# A nanobody against a Methylobacteriaceae DNA-binding protein

The surface this nanobody covered was built around a short, exposed strand of its target, a DNA-binding protein from Methylobacteriaceae. The strand offered backbone hydrogen bonds, hydrophobic side chains and an arginine, with helices and loops on either side.

The target sequence was: MQNDLTALYGVTIEKEDARRALRMGRDAFDAAVKAGEIPSVRIGKRHKILGAPFRRLVGLEERPAGAPIAA

The starting nanobody was: QVQLQESGGGLVQAGGSLRLSCTVSGRTSSSYTMGWFRQAAGKGREFVAAMSWRDGSAYHTDSVKGRFTISKDSAKNTMYLQMNSLKPEDTAVYYCAHTPKGFVDTEESGYDNWGQGTQVTVSS

Predicted complex (target, then binder):
Amino acid sequence: MQNDLTALYGVTIEKEDARRALRMGRDAFDAAVKAGEIPSVRIGKRHKILGAPFRRLVGLEERPAGAPIAA
Amino acid sequence: QVQLQESGGGLVQAGGSLRLSCTVSGRTSSSYTMGWFRQAAGKGREFVAAMSWRDGSAYHTDSVKGRFTISKDSAKNTMYLQMNSLKPEDTAVYYCAHTPKGFVDTEESGYDNWGQGTQVTVSS
Repeated sequence: MQNDLTALYGVTIEKEDARRALRMGRDAFDAAVKAGEIPSVRIGKRHKILGAPFRRLVGLEERPAGAPIAA
Repeated sequence: QVQLQESGGGLVQAGGSLRLSCTVSGRTSSSYTMGWFRQAAGKGREFVAAMSWRDGSAYHTDSVKGRFTISKDSAKNTMYLQMNSLKPEDTAVYYCAHTPKGFVDTEESGYDNWGQGTQVTVSS
């Protein structure tokens, strides 16, 4: 359990680890990445998931109450 | 139809700081990505940093991580590059880039629109 959460705490996260955390099918996940709904970066021909924004997206670090509107 | 205007370039001593700005106009879409690339004399254009406009998520190339910070002010439709601890190796023309994609891209070919560039010169 601890190792699965550790995989989500890098600067970048492997797509498969992020997909599993969201419990999404591969096609739906890939579409969401392409649409910008899951924070990602293309490096060469590979997509990686951006760690900190992903953790905020899935609530791994609880957001402060009354978080400001994103600028 | 997107227009990009860079500003903030100049001459600075090594160890100094500089802040580049890029203002976006002609855009009504809610989802796009903005980036900074740079080109030193005699070299190709290389990725520096980029961010998704939707959520502000960003990525920096390793050589600038910890020294450069990309950010935005959505009210002004302006992207910034804060450049600290500047080195002579950072000397280049810096280009603002835009694409209507929602993900960050480190490849030059991933961007559709480009500014004219702003010169940054770091003297020792």

Residues were numbered sequentially along each chain, without an antibody numbering scheme. Every structure was a computer prediction, and every outcome was calculated from the modelled interface rather than measured.

At the start, the binder's CDR3 loop ran along the target strand from Ser40 to Ile43, while its CDR2 loop reached the target's Thr12, Glu37, Leu50 and Pro53. Each design mutated the running best, initially this starting nanobody.

## Gly102Asp + Ser109Glu

We began in CDR3, where Gly102 grazed the target's Gly36 and Ser109 brushed its Arg42. As for this pair of mutations, the binder ended up with far worse predicted binding. No reliable pose emerged, and such light original contacts offered little explanation.

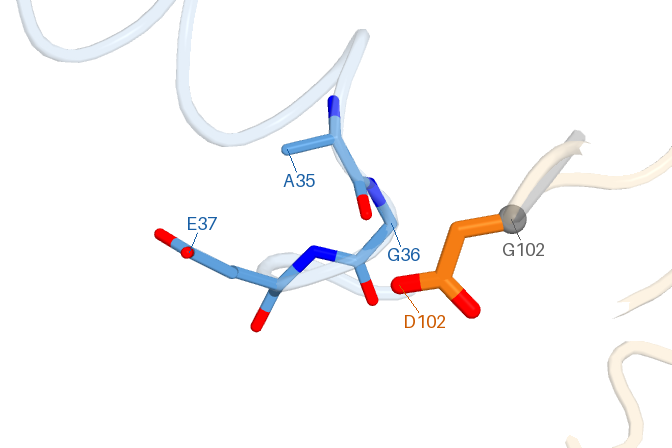
Gly102Asp overlaid on the earlier pose near Ala35, Gly36 and Glu37, with the old side chain gray, the new one orange and target residues blue. Dashes in these pictures mark polar contacts in a single prediction; only those that persist from model to model count as bonds in the text.

## Phe103Pro + Asp105Leu

In CDR3, Phe103 lay against the target's Lys34, Arg42 and His47, and Asp105 formed a salt bridge with Arg42. This variant was predicted to bind much less tightly than the running best. Its placement was uncertain, plausibly because it gave up both an aromatic surface and a charge pair.

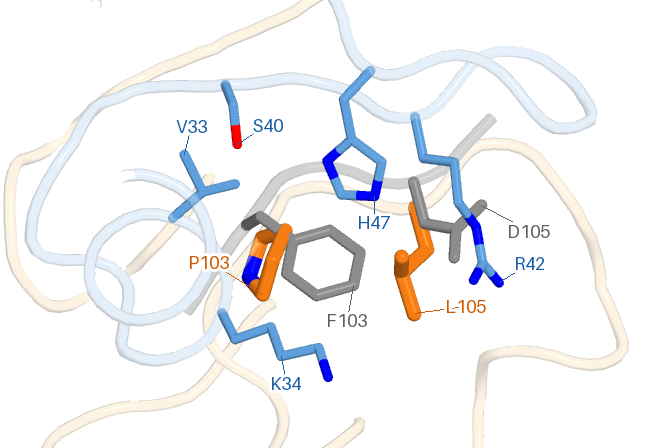
Phe103Pro + Asp105Leu with the target's Lys34, Arg42 and His47.

## Arg54Phe + Gly102Ala

Arg54, in CDR2, rested on the target's Glu37, while Gly102 skimmed Gly36. Following these mutations, the binder was expected to bind far more weakly. It had no convincing pose. Removing a positive charge beside a glutamate may have contributed.

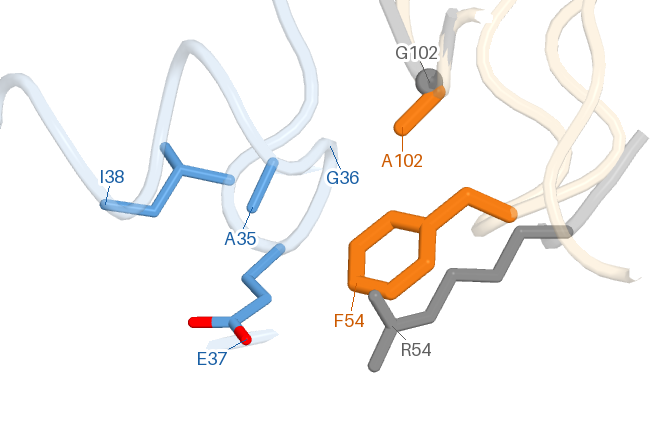
Arg54Phe + Gly102Ala overlaid on the earlier pose, near target residues Ala35 to Ile38.

## Arg54Asn + Val104Thr

This design changed Arg54 again, along with CDR3's Val104, which made backbone hydrogen bonds to the target's Ser40 and Arg42 and packed against Val41. Once both were introduced, the nanobody became a weaker binder in the prediction. The pose was unresolved. Threonine resembles valine in shape, but its hydroxyl may have suited a hydrophobic contact poorly.

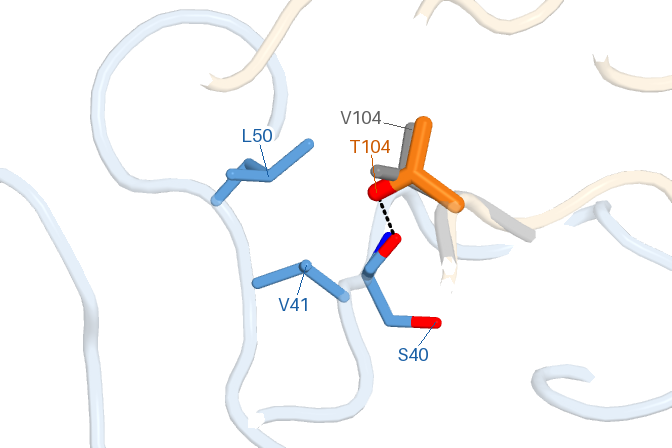
Val104Thr with the target's Ser40, Val41 and Leu50.

## Tyr59Arg + Gly102Asp

Tyr59, in CDR2, spread across the target's Thr12, Val41, Ile43 and Leu50, while Gly102 hardly met Gly36. What this variant did to predicted binding was reduce it sharply. No dependable complex appeared. A charge probably fitted badly on that largely hydrophobic patch, although Asp102 had also featured in an earlier loss.

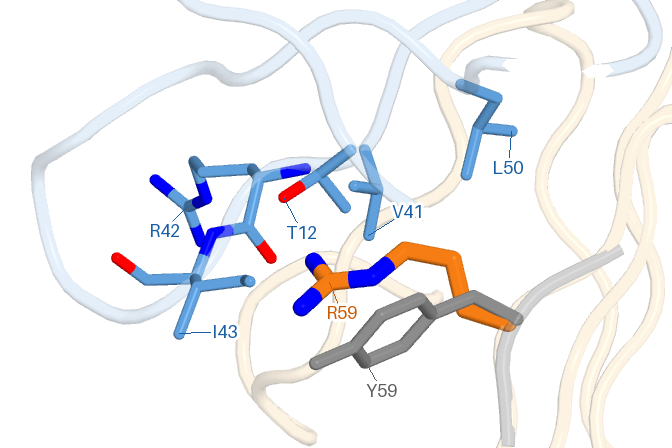
Tyr59Arg overlaid on the earlier pose, with the target's Thr12, Val41, Ile43 and Leu50.

## Val104Ile + Asp105Glu

Next came two neighbours on CDR3: Val104, which sat on the target's Val41, and Asp105, which paired with Arg42. With these mutations, the binder ended up binding better in the model and became the running best.

Ile104 kept the backbone hydrogen bonds and the Val41 contact, and Glu105 kept the salt bridge, though the binder's Glu107 lost its hydrogen bond and packing with the target's Gly44. Each new side chain added one carbon while preserving its chemistry. That may have improved the fit, but the contacts alone did not explain the gain.

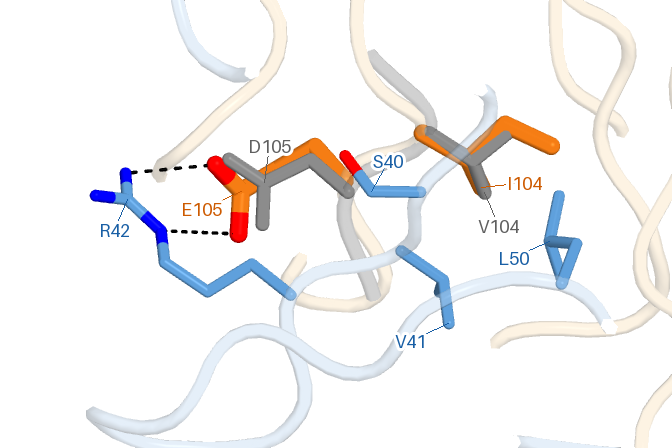
Val104Ile + Asp105Glu with the target's Ser40, Val41, Arg42 and Leu50.

## Phe103Ile + Thr106Asn

In the new running best, Phe103 touched the target's Arg42 and His47, and CDR3's Thr106 hydrogen-bonded to the Arg42 backbone. This variant was computed to bind much less tightly. It could not be placed with confidence, perhaps because isoleucine lacked a flat ring or asparagine disturbed the hydrogen bond.

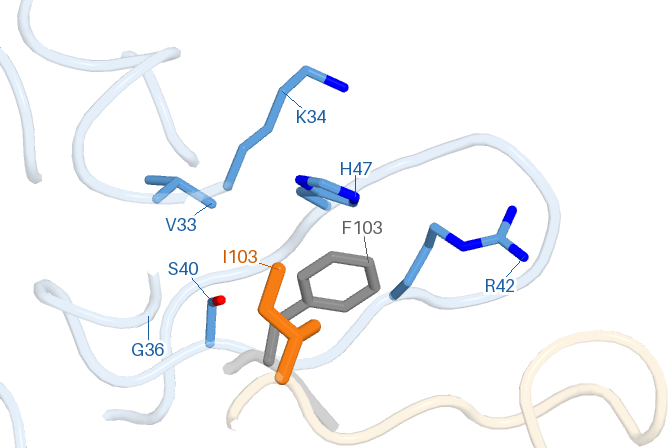
Phe103Ile with the target's Lys34, Arg42 and His47.

## Arg54Lys + Ile104Phe

Arg54 now donated a hydrogen bond to the backbone of the target's Ala35, and Ile104 lay along the strand at Val41. Following these mutations, the binder was predicted to hold the target far more weakly. No clear pose remained. Lysine preserved the charge but not arginine's hydrogen-bonding geometry, and a rigid ring may have crowded the strand.

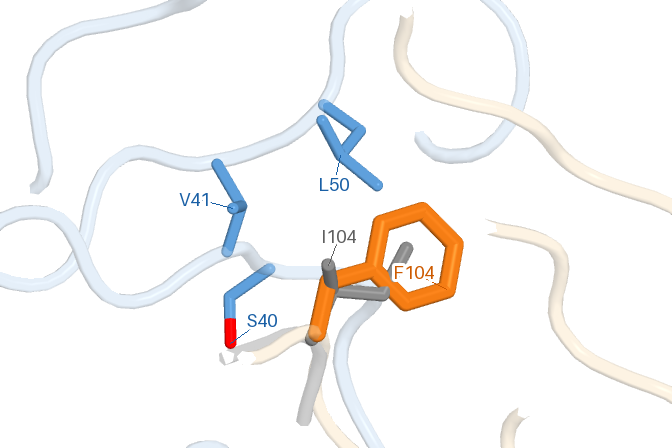
Ile104Phe with the target's Ser40, Val41 and Leu50.

## Gly102Leu + Ile104Tyr

Here the binder's Gly102, just touching Gly36, changed together with Ile104, the partner of Val41. Once these were introduced, the nanobody became a much weaker predicted binder. Its position was again uncertain, consistent with an aromatic ring fitting poorly at 104, though Leu102 could have shared the blame.

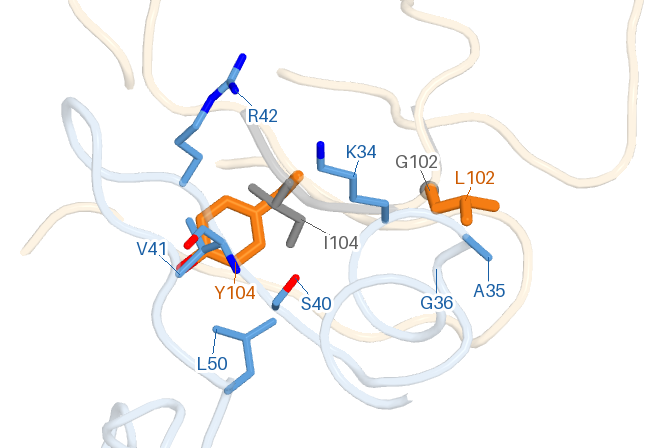
Gly102Leu + Ile104Tyr overlaid on the earlier pose, with the target's Ala35, Gly36, Val41 and Leu50.

## Phe103Tyr + Ile104Thr

Phe103 leaned on the target's Arg42 and His47, and Ile104 on Val41. What this variant did to modelled binding was reduce it greatly, leaving no trustworthy pose. Both mutations brought a hydroxyl to a previously nonpolar side chain, and burying either without a partner could have been costly.

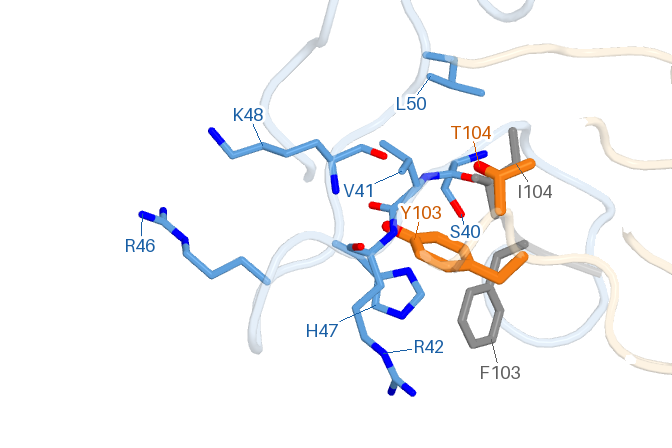
Phe103Tyr + Ile104Thr overlaid on the earlier pose, with the target's Val41, Arg42, His47 and Leu50.

## Gly102Ser + Glu105Gly

Gly102 had only its glancing contact with the target's Gly36, whereas Glu105 held the salt bridge to Arg42. As for this pair, the binder ended up far worse in predicted binding. The complex was poorly defined. Glycine at 105 removed the charge pair and may also have loosened the loop.

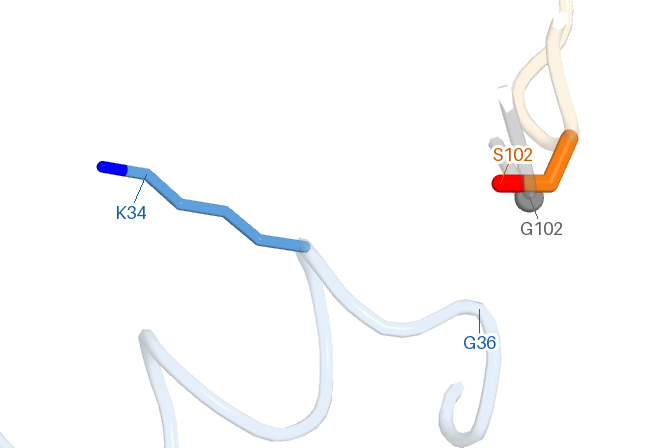
Gly102Ser with the target's Lys34 and Gly36.

## Phe103Leu + Ile104Val

This design changed the binder's ring beside the target's Arg42 and His47, and returned the Val41 contact to its original valine. The variant was expected to bind much less tightly than the running best, and no firm pose was found. Since valine had supported a pose in the starting design, losing the ring seemed the likelier cause.

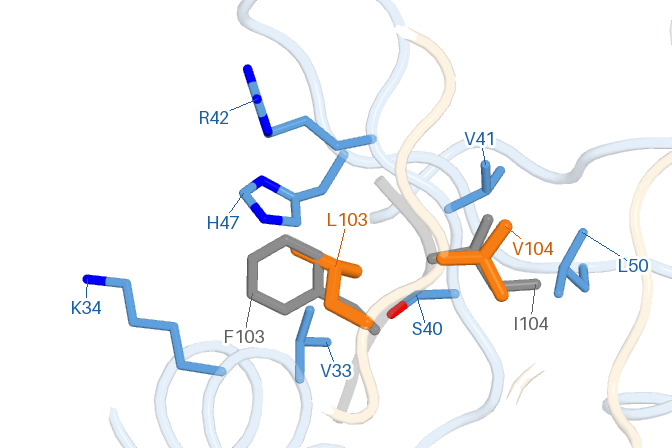
Phe103Leu + Ile104Val with the target's Val41, Arg42, His47 and Leu50.

## Gly102Lys + Phe103Trp

Gly102 was still at the edge of the target's Gly36, and Phe103 against Arg42 and His47. Following these mutations, the binder was predicted to bind more tightly, and it became the running best.

Lys102 packed against the target's Ala35, and Trp103 against Lys34 and His47. A close approach between two positive charges, the binder's Lys101 and the target's Arg42, also disappeared. The larger ring and lysine's long hydrocarbon stem probably covered more surface, though their contributions could not be separated.

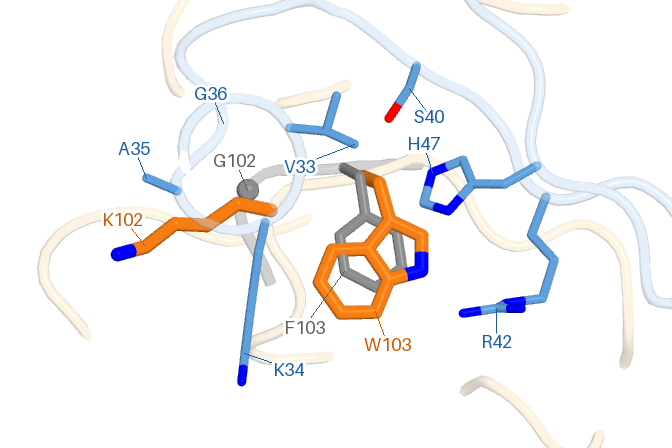
Gly102Lys + Phe103Trp with the target's Lys34, Ala35, Arg42 and His47.

## Trp103Asn + Ile104Gln

Trp103 now covered the target's Lys34 and His47, next to Ile104 on Val41. Once these mutations were introduced, the nanobody became a far weaker binder by calculation. It had no reliable placement. Two polar amides were probably poor substitutes for the nonpolar surface at the centre of the interface.

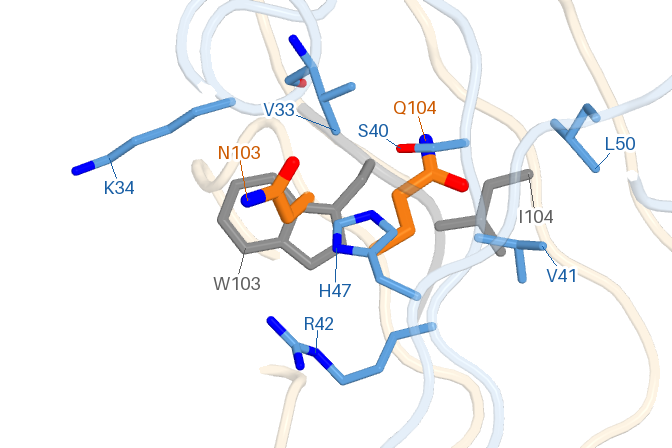
Trp103Asn + Ile104Gln overlaid on the earlier pose, with the target's Lys34, Val41, His47 and Leu50.

## Ala58Pro + Trp103Phe

Ala58, in CDR2, brushed the target's Leu50, while Trp103 rested on Lys34 and His47. What this variant did to expected binding was reduce it steeply, with no convincing pose. Phenylalanine had served in earlier designs, so proline may have distorted the backbone beside the binder's Tyr59. The smaller ring could also have mattered.

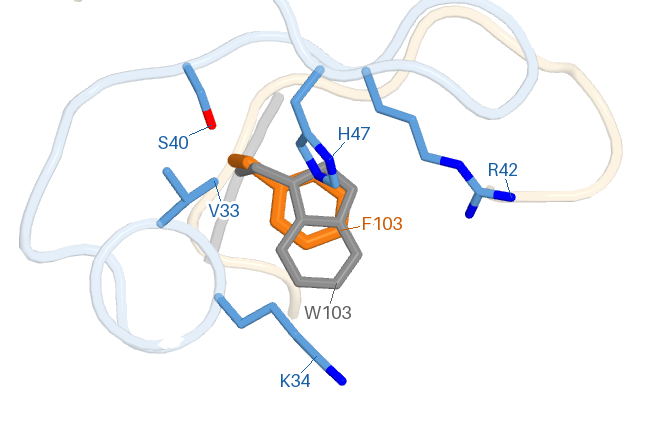
Trp103Phe with the target's Lys34, Arg42 and His47.

## Arg54Trp + Ser57Ala

Within CDR2, Arg54 by now only skimmed the target's Ala35, Gly36 and Glu37, and Ser57 sat against Pro53. With these mutations, the binder ended up binding far worse in the model. The pose was uncertain, and these modest contacts did not reveal why.

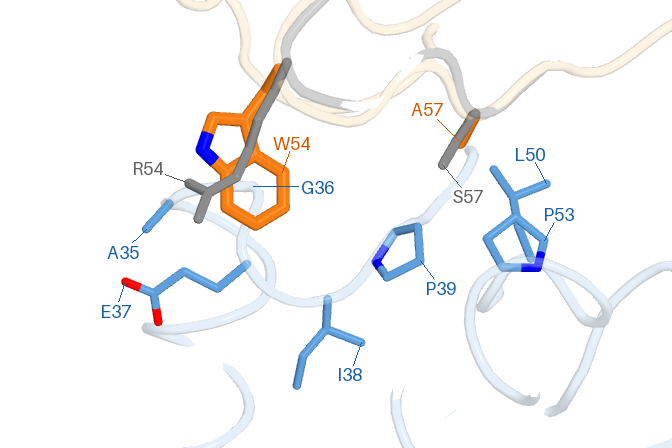
Arg54Trp + Ser57Ala overlaid on the earlier pose, with the target's Ala35, Gly36, Glu37 and Pro53.

## Ser52Met + Ile104Leu

Ser52, in CDR2, had no consistent contact with the target, while Ile104 held the strand at Ser40, Val41 and Arg42. This variant was predicted to bind more tightly than the running best, and took its place.

Met52 reached the target's Pro39. Leu104 kept the backbone hydrogen bonds and now touched Leu50 as well as Val41. Methionine's length and leucine's more distant branch point apparently extended the hydrophobic contact, and either or both could have supplied the gain.

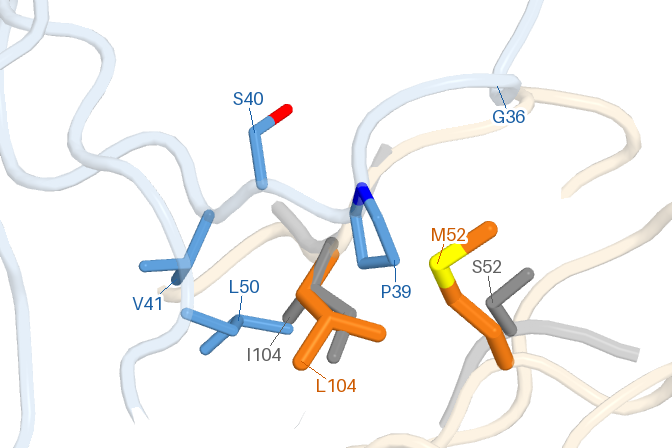
Ser52Met + Ile104Leu with the target's Pro39, Val41 and Leu50.

## Lys102Trp + Glu105Asp

Lys102 lay against the target's Ala35, and Glu105 paired with Arg42. Following these mutations, the binder was expected to bind much less tightly.

This time a pose persisted. Trp102 touched Ala35 and Gly36, and Asp105 kept the salt bridge. The binder's Thr106 even regained the target's Ile43, and Glu107 its hydrogen bond and packing with Gly44. These contacts did not explain the loss, and showed that touching more of the target was no guarantee of a better prediction.

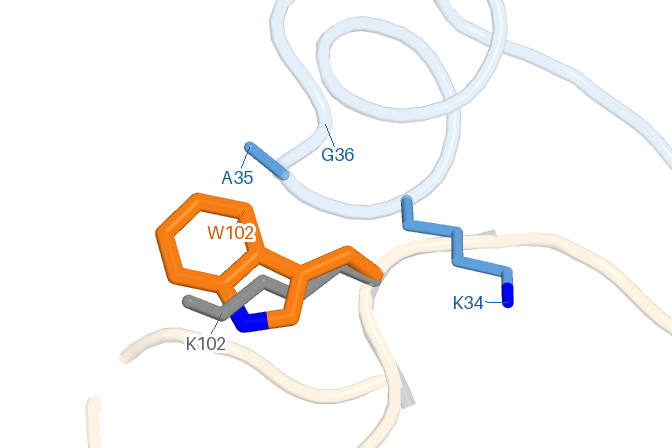
Lys102Trp with the target's Lys34, Ala35 and Gly36.

## The assembled mutations

The overall best design carried Ser52Met + Gly102Lys + Phe103Trp + Val104Leu + Asp105Glu. It was predicted to bind far better than the start, with a confidently modelled interface, although the binder's Lys101 was once more close to the target's Arg42.

Its sequence was: QVQLQESGGGLVQAGGSLRLSCTVSGRTSSSYTMGWFRQAAGKGREFVAAMMWRDGSAYHTDSVKGRFTISKDSAKNTMYLQMNSLKPEDTAVYYCAHTPKKWLETEESGYDNWGQGTQVTVSS

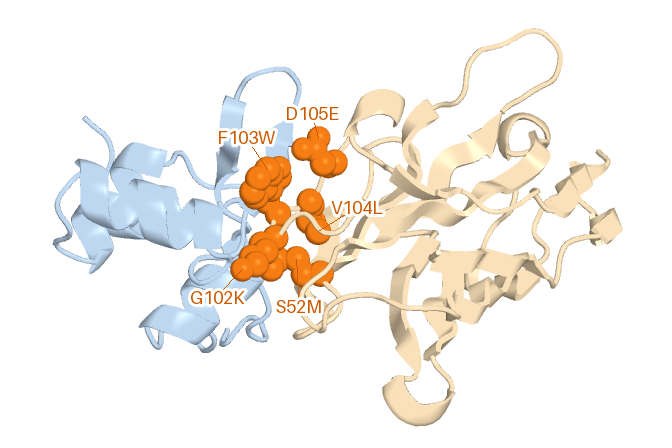
The whole final complex, with the target pale blue, the binder pale orange and side chains that differ from the start as orange spheres.

## What this target wanted

The predictions favored a CDR3 that paired backbone to backbone with the target strand, through binder positions 104 and 106. They favored a large aromatic at 103, best seen as tryptophan against the target's Lys34 and His47, and an aliphatic residue at 104, with leucine reaching both Val41 and Leu50. An acid at 105 faced Arg42, with glutamate in every improved design, and lysine at 102 lay on Ala35.

In CDR2, they favored keeping Tyr59 across the target's hydrophobic patch and Ser57 by Pro53, with methionine at 52 reaching Pro39.

Predicted losses accompanied polar or aromatic residues at 104, nonaromatic residues at 103, removal of the acid at 105, a charge at 59, proline at 58 and every replacement tried for Arg54. Because all mutations came in pairs, these preferences remained inferences, firmest where several designs agreed.